Designing a minibinder for ribosomal protein uS15c

The target is small ribosomal subunit protein uS15c from land plants (Embryophyta).

Target sequence: MIKNLSVHPSLVLKEQRGSVESQVCYLTSRVKKLTEHLDLHKRDYSSQRGLWKIVGKRKQLLIYLFKIDRIRYNNLIGELDIRGPR

Starting binder sequence: GLPKVKSREDLQDAMEKLAEEAKDAEDFQESLEELFGADEELKSSVEILDWDDGKLKVKLRPGDDSDEDAVEGEEDVALFIEMMSIMWDILKNQ

Predicted complex (target, then binder):
């Protein structure tokens, strides 16, 4: 299943368990869970504040990725179906 | 009018344009209220208190139940717009 033409230096770093993609994916799952919670508890302002912090952290990581590797950035936002910084 | 906003992305684009055109916090707040129309829950969920060098001072949930429920913070305008688009999506499903 592995595509050999995708191998380049950044993939070696991706095997690290703290990659930018891994962090964005984790934060995206947290956004999804908090959004589902808020759908039922629309006036939970503490959770709304938490969501702001998570979205902000994810946005900063996406800005960083956009600056260092446009290809990884485009792949990530496409896979997660999210709007990146513009 | 304008075509209905059909997606969170369309709303986000509209808010970004309003932020570029706004003179101050009051102007931005008025423009957002006009954009949101009759959605009272969204309009009441945040108050823009100040605008300083591309950052907003905001108050989440202005004072209906208890001032203690209100949370003030300073946010990047772009982050604020992203959050308002998410809240719009959540609230429209009432």
């Amino acid at each position: 299943m592995i595509k050999n033409l995708s191998v380049h230096p950044s993939l070696v770093l991706k095997e690290q368990r703290g990659s930018v993609e891994s962090q964005v994916c984790y934060l995206t799952s947290r956004v999804k869970k908090l959004t589902e919670h808020l759908d039922l508890h629309k006036r939970d302002y503490s959770s709304q504040r938490g969501l702001w912090k998570i979205v902000g952290k994810r946005k900063q990581l996406l800005i960083y990725l956009f600056k260092i590797d446009r290809i990884r950035y485009n792949n990530l936002i496409g896979e997660l179906d999210i709007r990146g910084p513009r | 009018g304008l075509p209905k906003v059909k997606s969170r992305e369309d709303l986000q684009d509209a808010m970004e344009k309003l932020a570029e055109e706004a003179k101050d916090a009051e102007d931005f707040q008025e423009s957002l209220e006009e954009l949101f129309g009759a959605d009272e829950e969204l309009k009441s969920s945040v108050e823009i208190l100040d605008w300083d060098d591309g950052k907003l001072k905001v108050k989440l949930r202005p004072g209906d139940d208890s001032d203690e429920d209100a949370v003030e913070g300073e946010e990047d305008v772009a982050l604020f717009i992203e959050m308002m688009s998410i809240m719009w999506d959540i609230l429209k499903n009432q």

Every structure and outcome here is a computed prediction, not a laboratory measurement.

Round 1. Changing the binder's leucine 79 to alanine, in helix 4, is predicted to be helpful. The starting design has no dependable docking position, whereas Ala79 rests against target Val55. A smaller side chain may let the helix approach more closely. This variant becomes the current lead.

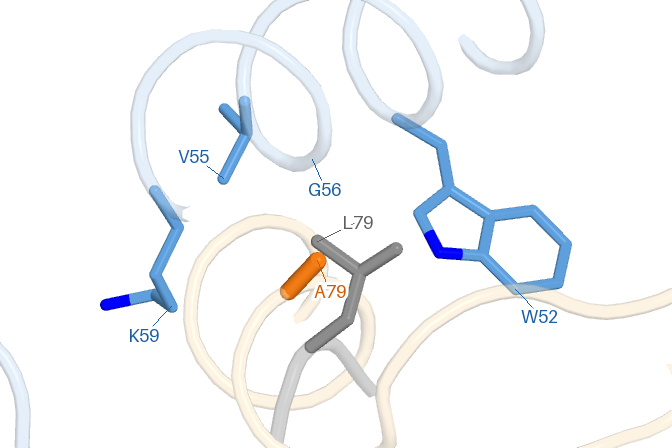
Leucine 79 to alanine near target Trp52, Val55, Gly56 and Lys59, with the old side chain gray, the new one orange and target residues blue. Only one of the repeated predictions is pictured each time, with dashes for its possible hydrogen bonds; a bond that most other predictions lack is treated as absent in the text.

Round 2. With aspartate 69 to asparagine and methionine 83 to tyrosine, the design is expected to be a stronger binder, and both are kept. Loop residue 69 has no lasting contact either way. Tyr83, in helix 4, inherits methionine's contacts with target Leu51 and Trp52, which an aromatic ring may cover better, though neither substitution is tested alone. Binder Leu60 gains target Trp52 and the backbone of binder Ile90 hydrogen-bonds to target Lys42, while binder Ala79 and Ile86 lose target Val55 and Leu51, respectively.

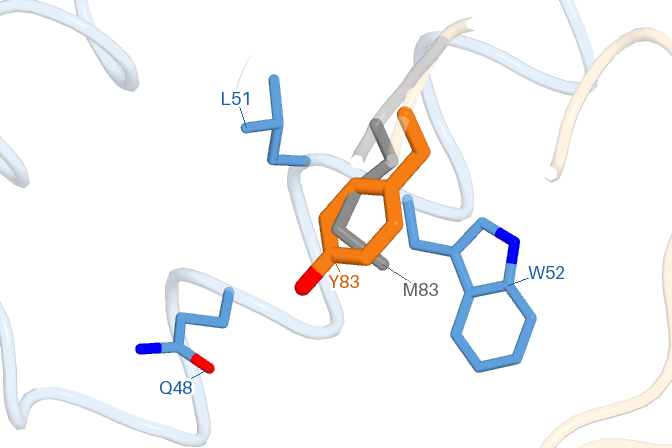
Methionine 83 to tyrosine beside target Gln48, Leu51 and Trp52.

Round 3. Glutamate 9 to tyrosine, glutamine 12 to tyrosine and glutamate 82 to lysine together rank far lower and are dropped. No reliable pose remains. In the current lead, Glu9 and Gln12 of helix 1 meet target Arg83, while Glu82 of helix 4 touches target Val55 and forms a salt bridge with target Arg58. Lysine would turn that attraction into repulsion, although the tyrosines may also contribute.

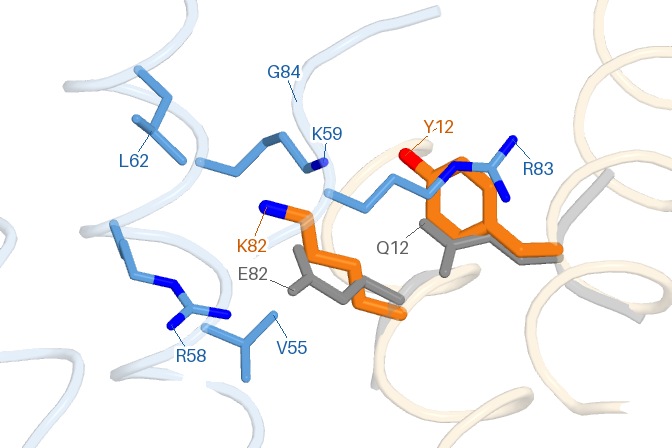
Glutamate 82 to lysine and glutamine 12 to tyrosine, overlaid on the earlier pose, near target Val55, Arg58 and Arg83.

Round 4. Glutamate 75 to methionine, in strand 3, is predicted to bind better and is carried forward. Both side chains lie against target Trp52, but flexible, nonpolar methionine probably suits the indole ring better than a carboxylate does. The gain comes despite binder Val58 losing touch with that tryptophan.

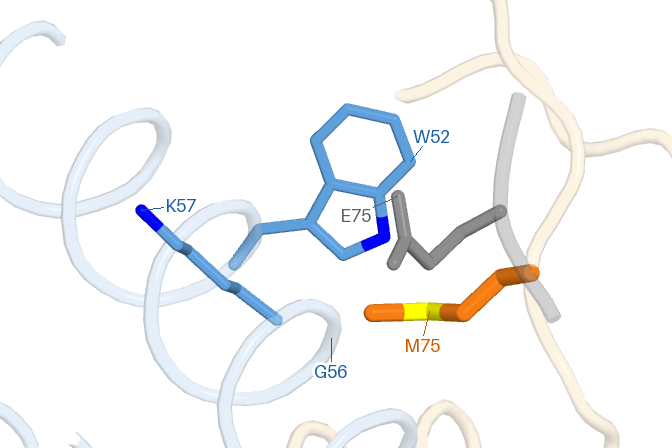
Glutamate 75 to methionine beside target Trp52, Gly56 and Lys57.

Round 5. Switching the binder's aspartate 39 to tyrosine ranks higher, giving a new lead. Neither residue at this loop position engages the target consistently. Binder Ile86 regains target Leu51, but the contacts do not show how the substitution brings this about.

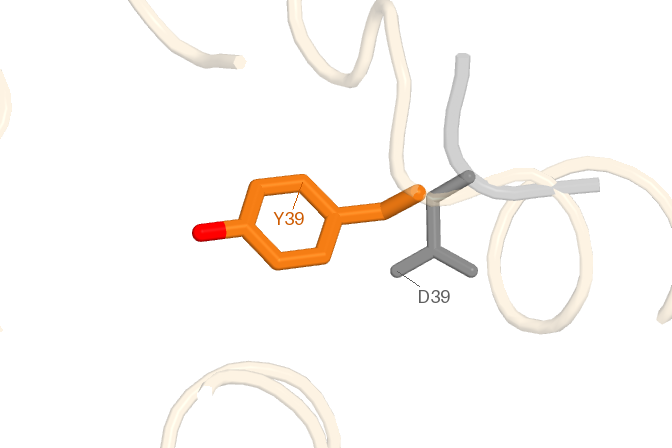
Aspartate 39 to tyrosine, with no target residue close enough to draw.

Round 6. Glutamate 9 to aspartate with isoleucine 90 to methionine is expected to make a much weaker binder, so the current lead stands. Asp9 turns a glancing contact with target Arg83 into a salt bridge, and binder Val58 recovers target Trp52. However, Ile90 in helix 4 lies against target Thr35, Leu38 and Lys42, whereas Met90 reaches only Leu38 and Asp39 and lacks the backbone hydrogen bond to Lys42. Binder Asn69, Ile86 and Leu91 also lose target Arg49, Leu51 and Lys42, respectively. A poorer fit at position 90 plausibly outweighs the new salt bridge.

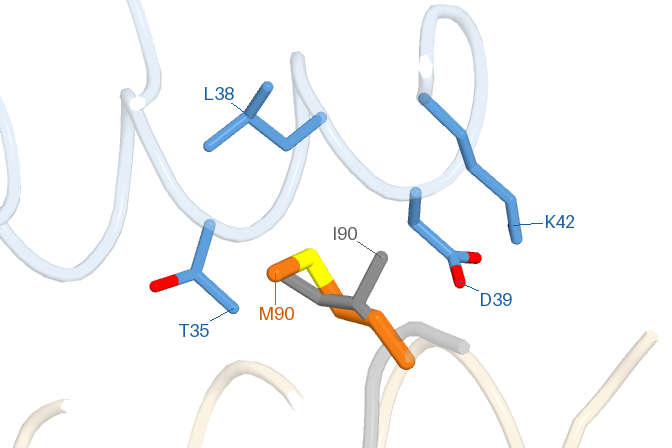
Isoleucine 90 to methionine among target Thr35, Leu38, Asp39 and Lys42.

Round 7. On its own, isoleucine 86 to lysine is predicted to be very harmful and is discarded. Ile86, in helix 4, nestles against target Thr35 and Leu51; with lysine, the binder finds no convincing placement. Burying a charge in this largely nonpolar patch is probably costly.

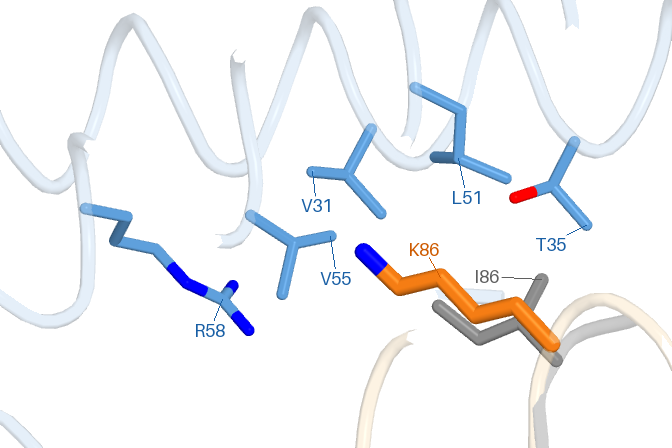
Isoleucine 86 to lysine, overlaid on the earlier pose, near target Thr35, Leu51, Val55 and Arg58.

Round 8. The pair isoleucine 86 to leucine and methionine 87 to serine ranks far lower and is not kept. Docking again becomes uncertain. Leucine remains hydrophobic but branches differently, which may spoil the fit against target Thr35 and Leu51. Serine may be too short to replace the contact of Met87 with target Gln48. Either could be responsible.

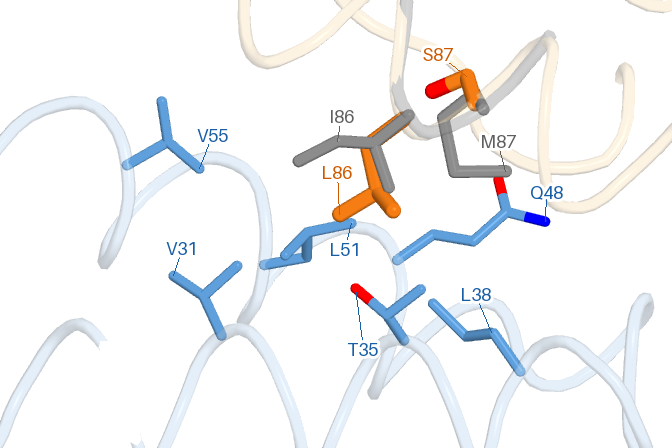
Isoleucine 86 to leucine and methionine 87 to serine, overlaid on the earlier pose, near target Thr35, Gln48 and Leu51.

Round 9. Combining glycine 63 to methionine, aspartate 76 to methionine and glutamate 82 to tyrosine is predicted to bind much worse, leaving the lead unchanged. Loop residue 63 trades a slight touch on target Tyr45 for a backbone hydrogen bond to target Arg43. In strand 3, residue 76 keeps target Ile63 but loses Lys59. Tyr82 still touches target Val55 and Arg58 but cannot form the salt bridge. Binder Asn69 and Leu91 also lose target Arg49 and Lys42. As in round 3, removing Glu82 is a plausible but unproven cause.

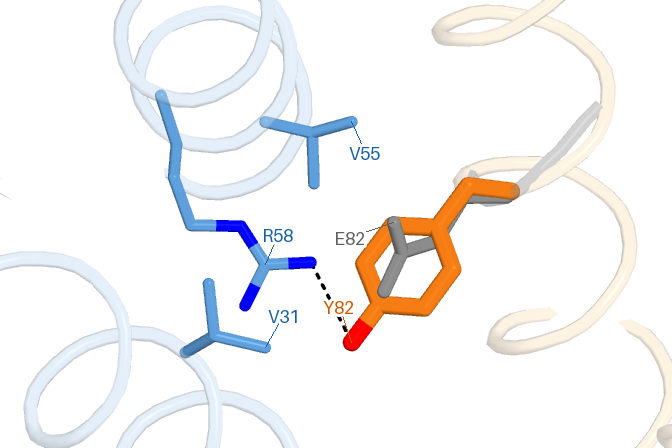
Glutamate 82 to tyrosine beside target Val31, Val55 and Arg58.

Round 10. Serine 44 to asparagine, glycine 54 to lysine and alanine 78 to aspartate are together predicted to be helpful, and all enter the lead. Binder positions 44 (helix 3) and 54 (a loop) make no steady contact before or after. In helix 4, Asp78 keeps alanine's contact with target Lys59 and adds a salt bridge. Charge pairing is an appealing explanation, but it is not isolated, and later models of the lead show only packing there.

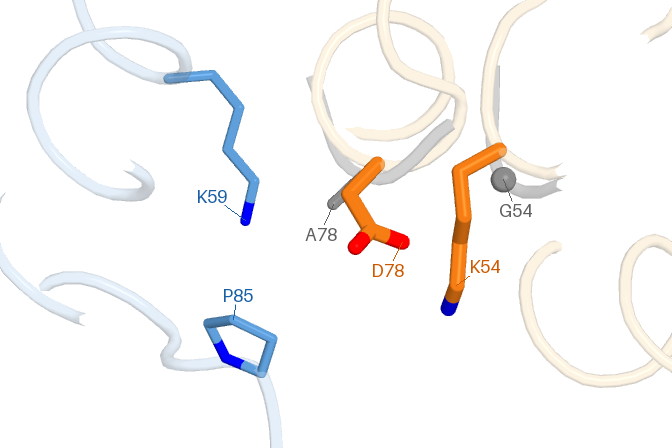
Alanine 78 to aspartate and glycine 54 to lysine, with target Lys59 and Pro85.

Round 11. A variant with glutamate 72 to glutamine, tyrosine 83 to lysine and glutamine 94 to isoleucine ranks far lower and is set aside. It has no well-defined pose. In the current lead, Glu72 of strand 3 only grazes target Trp52, terminal Gln94 touches target Lys42, and Tyr83 covers target Leu51 and Trp52. Placing a charge on that hydrophobic surface is the likeliest problem, though the effects cannot be separated.

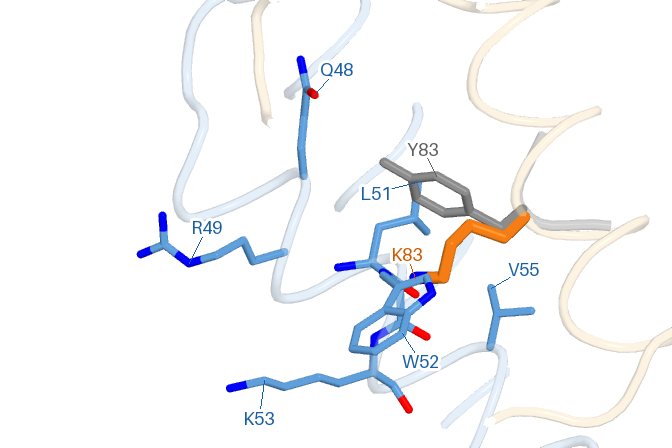
Tyrosine 83 to lysine, overlaid on the earlier pose, near target Gln48, Leu51 and Trp52.

Round 12. With valine 5 to alanine, tryptophan 51 to tyrosine and aspartate 64 to glycine, the design is predicted to bind better and becomes the current lead. None of these positions, in strand 1 (51) or loops (5 and 64), contacts the target steadily in either form. Binder Pro62 loses target Gln48, which does not explain the gain.

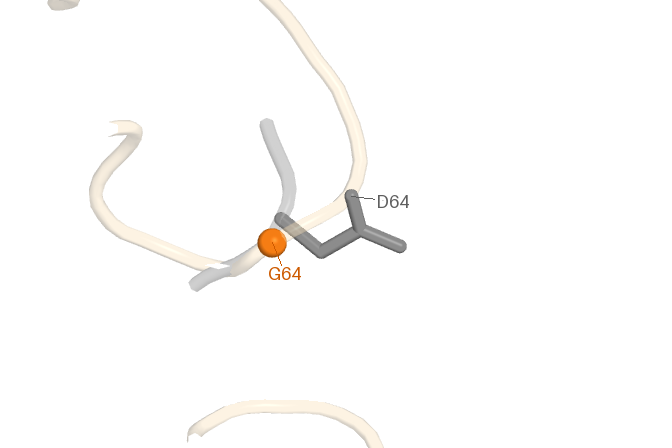
Aspartate 64 to glycine, with no target residue near enough to show.

Round 13. Aspartate 78 to asparagine plus isoleucine 90 to glutamine is expected to give a weaker binder and is dropped. Neutral Asn78 shifts from target Lys59 to Arg86. Gln90 keeps target Leu38 and the backbone bond to Lys42 and adds hydrogen bonds to target Asp39, but no longer packs against Thr35 or Lys42. Binder Ile86 loses target Thr35, and binder Leu91 loses target Lys42. The new polar contacts apparently do not repay the lost packing and charge.

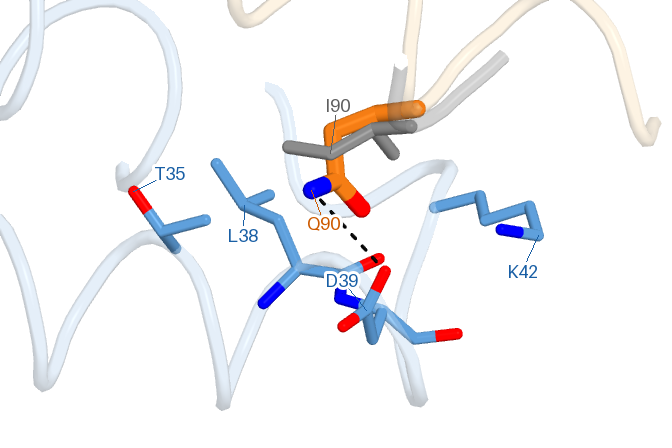
Isoleucine 90 to glutamine among target Thr35, Leu38, Asp39 and Lys42.

Round 14. Glutamate 16 to glutamine, in helix 1, is predicted to be harmless but no advance, so the lead keeps glutamate. The salt bridge with target Arg83 becomes a hydrogen bond, and Gln16 also touches target Arg86. A polar partner seems sufficient here.

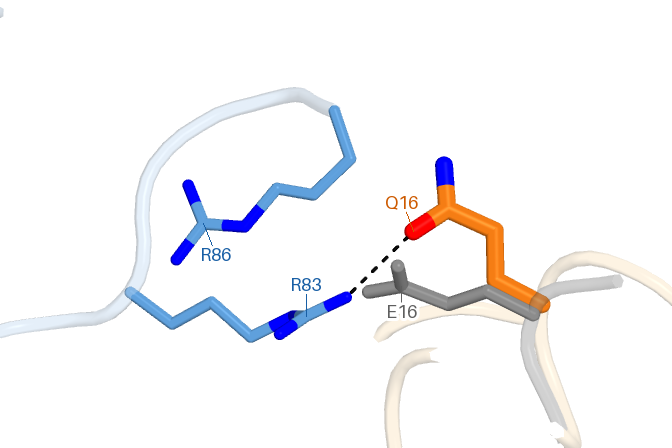
Glutamate 16 to glutamine beside target Arg83 and Arg86.

Round 15. Aspartate 76 to tyrosine ranks about the same and is not adopted. Both residues lie against target Lys59 and Ile63, so this position appears not to need a negative charge. That makes the loss of Asp76's charge a less likely cause of the result in round 9.

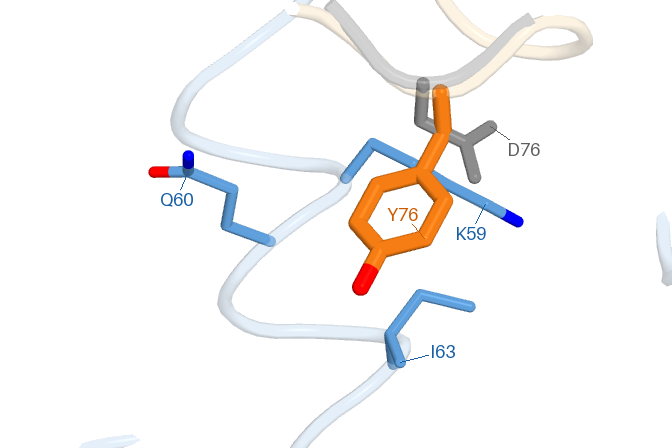
Aspartate 76 to tyrosine beside target Lys59, Gln60 and Ile63.

Round 16. Glutamate 9 to tyrosine with glycine 73 to phenylalanine is predicted to be very harmful, and neither is kept. Residue 9 goes from brushing target Arg83 to a backbone hydrogen bond with it. In strand 3, Gly73 only skims target Trp52, whereas Phe73 presses on Trp52 and Lys53. Binder Val58 gains target Trp52, but binder Asn69 loses target Tyr45 and binder Ile86 loses target Thr35 and Leu51. The added ring may lever helix 4 away, although Tyr9, also present in round 3, could be responsible.

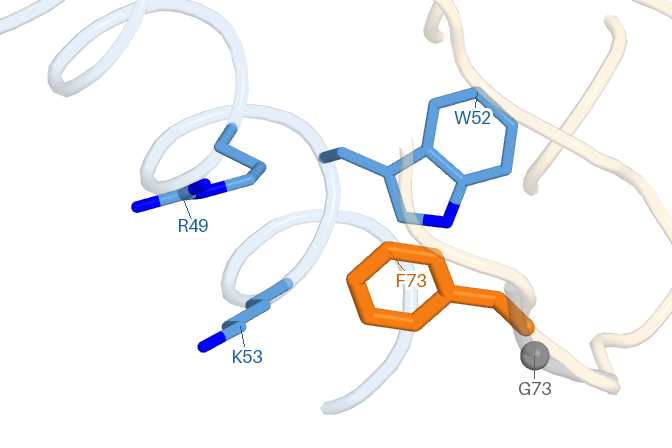
Glycine 73 to phenylalanine beside target Arg49, Trp52 and Lys53.

Round 17. Proline 62 to leucine, aspartate 78 to asparagine and tyrosine 83 to glutamine together rank far lower and are discarded. The binder no longer docks with any certainty. In the current lead, loop residue Pro62 touches target Tyr45, Asp78 touches target Lys59, and Tyr83 covers target Leu51 and Trp52. As in round 11, a polar replacement for Tyr83 is suspect, but the other substitutions may share the cost.

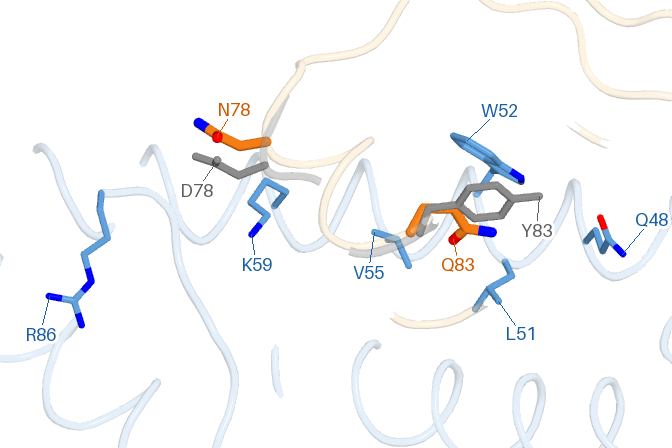
Tyrosine 83 to glutamine and aspartate 78 to asparagine, overlaid on the earlier pose, near target Leu51, Trp52, Lys59 and Arg86.

The best design is the lead from round 12, carrying the substitutions of rounds 1, 2, 4, 5, 10 and 12. It ranks far higher than the start and has a confidently predicted interface.

Final binder sequence: GLPKAKSREDLQDAMEKLAEEAKDAEDFQESLEELFGAYEELKNSVEILDYDDKKLKVKLRPGGDSDENAVEGEMDVDAFIEYMSIMWDILKNQ

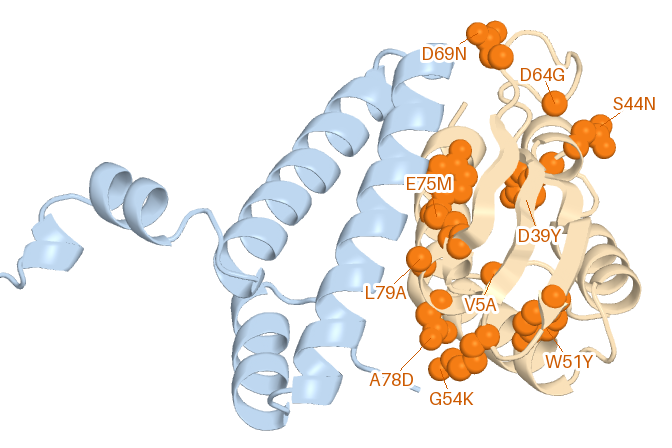
The final complex, with the target pale blue, the binder pale orange and side chains that differ from the start as orange spheres.

For this target, the predictions favor a nonpolar core built on binder helix 4: small Ala79 against target Val55, aromatic Tyr83 on target Leu51 and Trp52, and branched Ile86 and Ile90 along target Thr35, Leu38 and Leu51. Binder Met87 and Leu91 extend this face to target Gln48 and Lys42, while binder Leu60, Val71 and Met75 surround target Trp52. At the edges, the predictions favor acids near the target's basic residues, notably Glu82 by Arg58 and possibly Asp78 by Lys59. Binder Gln12, Asp13 and Glu16 meet target Arg83, though positions 16 and 76 each tolerate a neutral replacement.

The predictions disfavor lysine at binder position 86 and, less firmly because other substitutions came along, polar residues at 83, serine at 87, bulk at 73, and replacing Glu82 or Ile90. They favor preserving the packing of helix 4 over adding hydrogen bonds or salt bridges at its expense.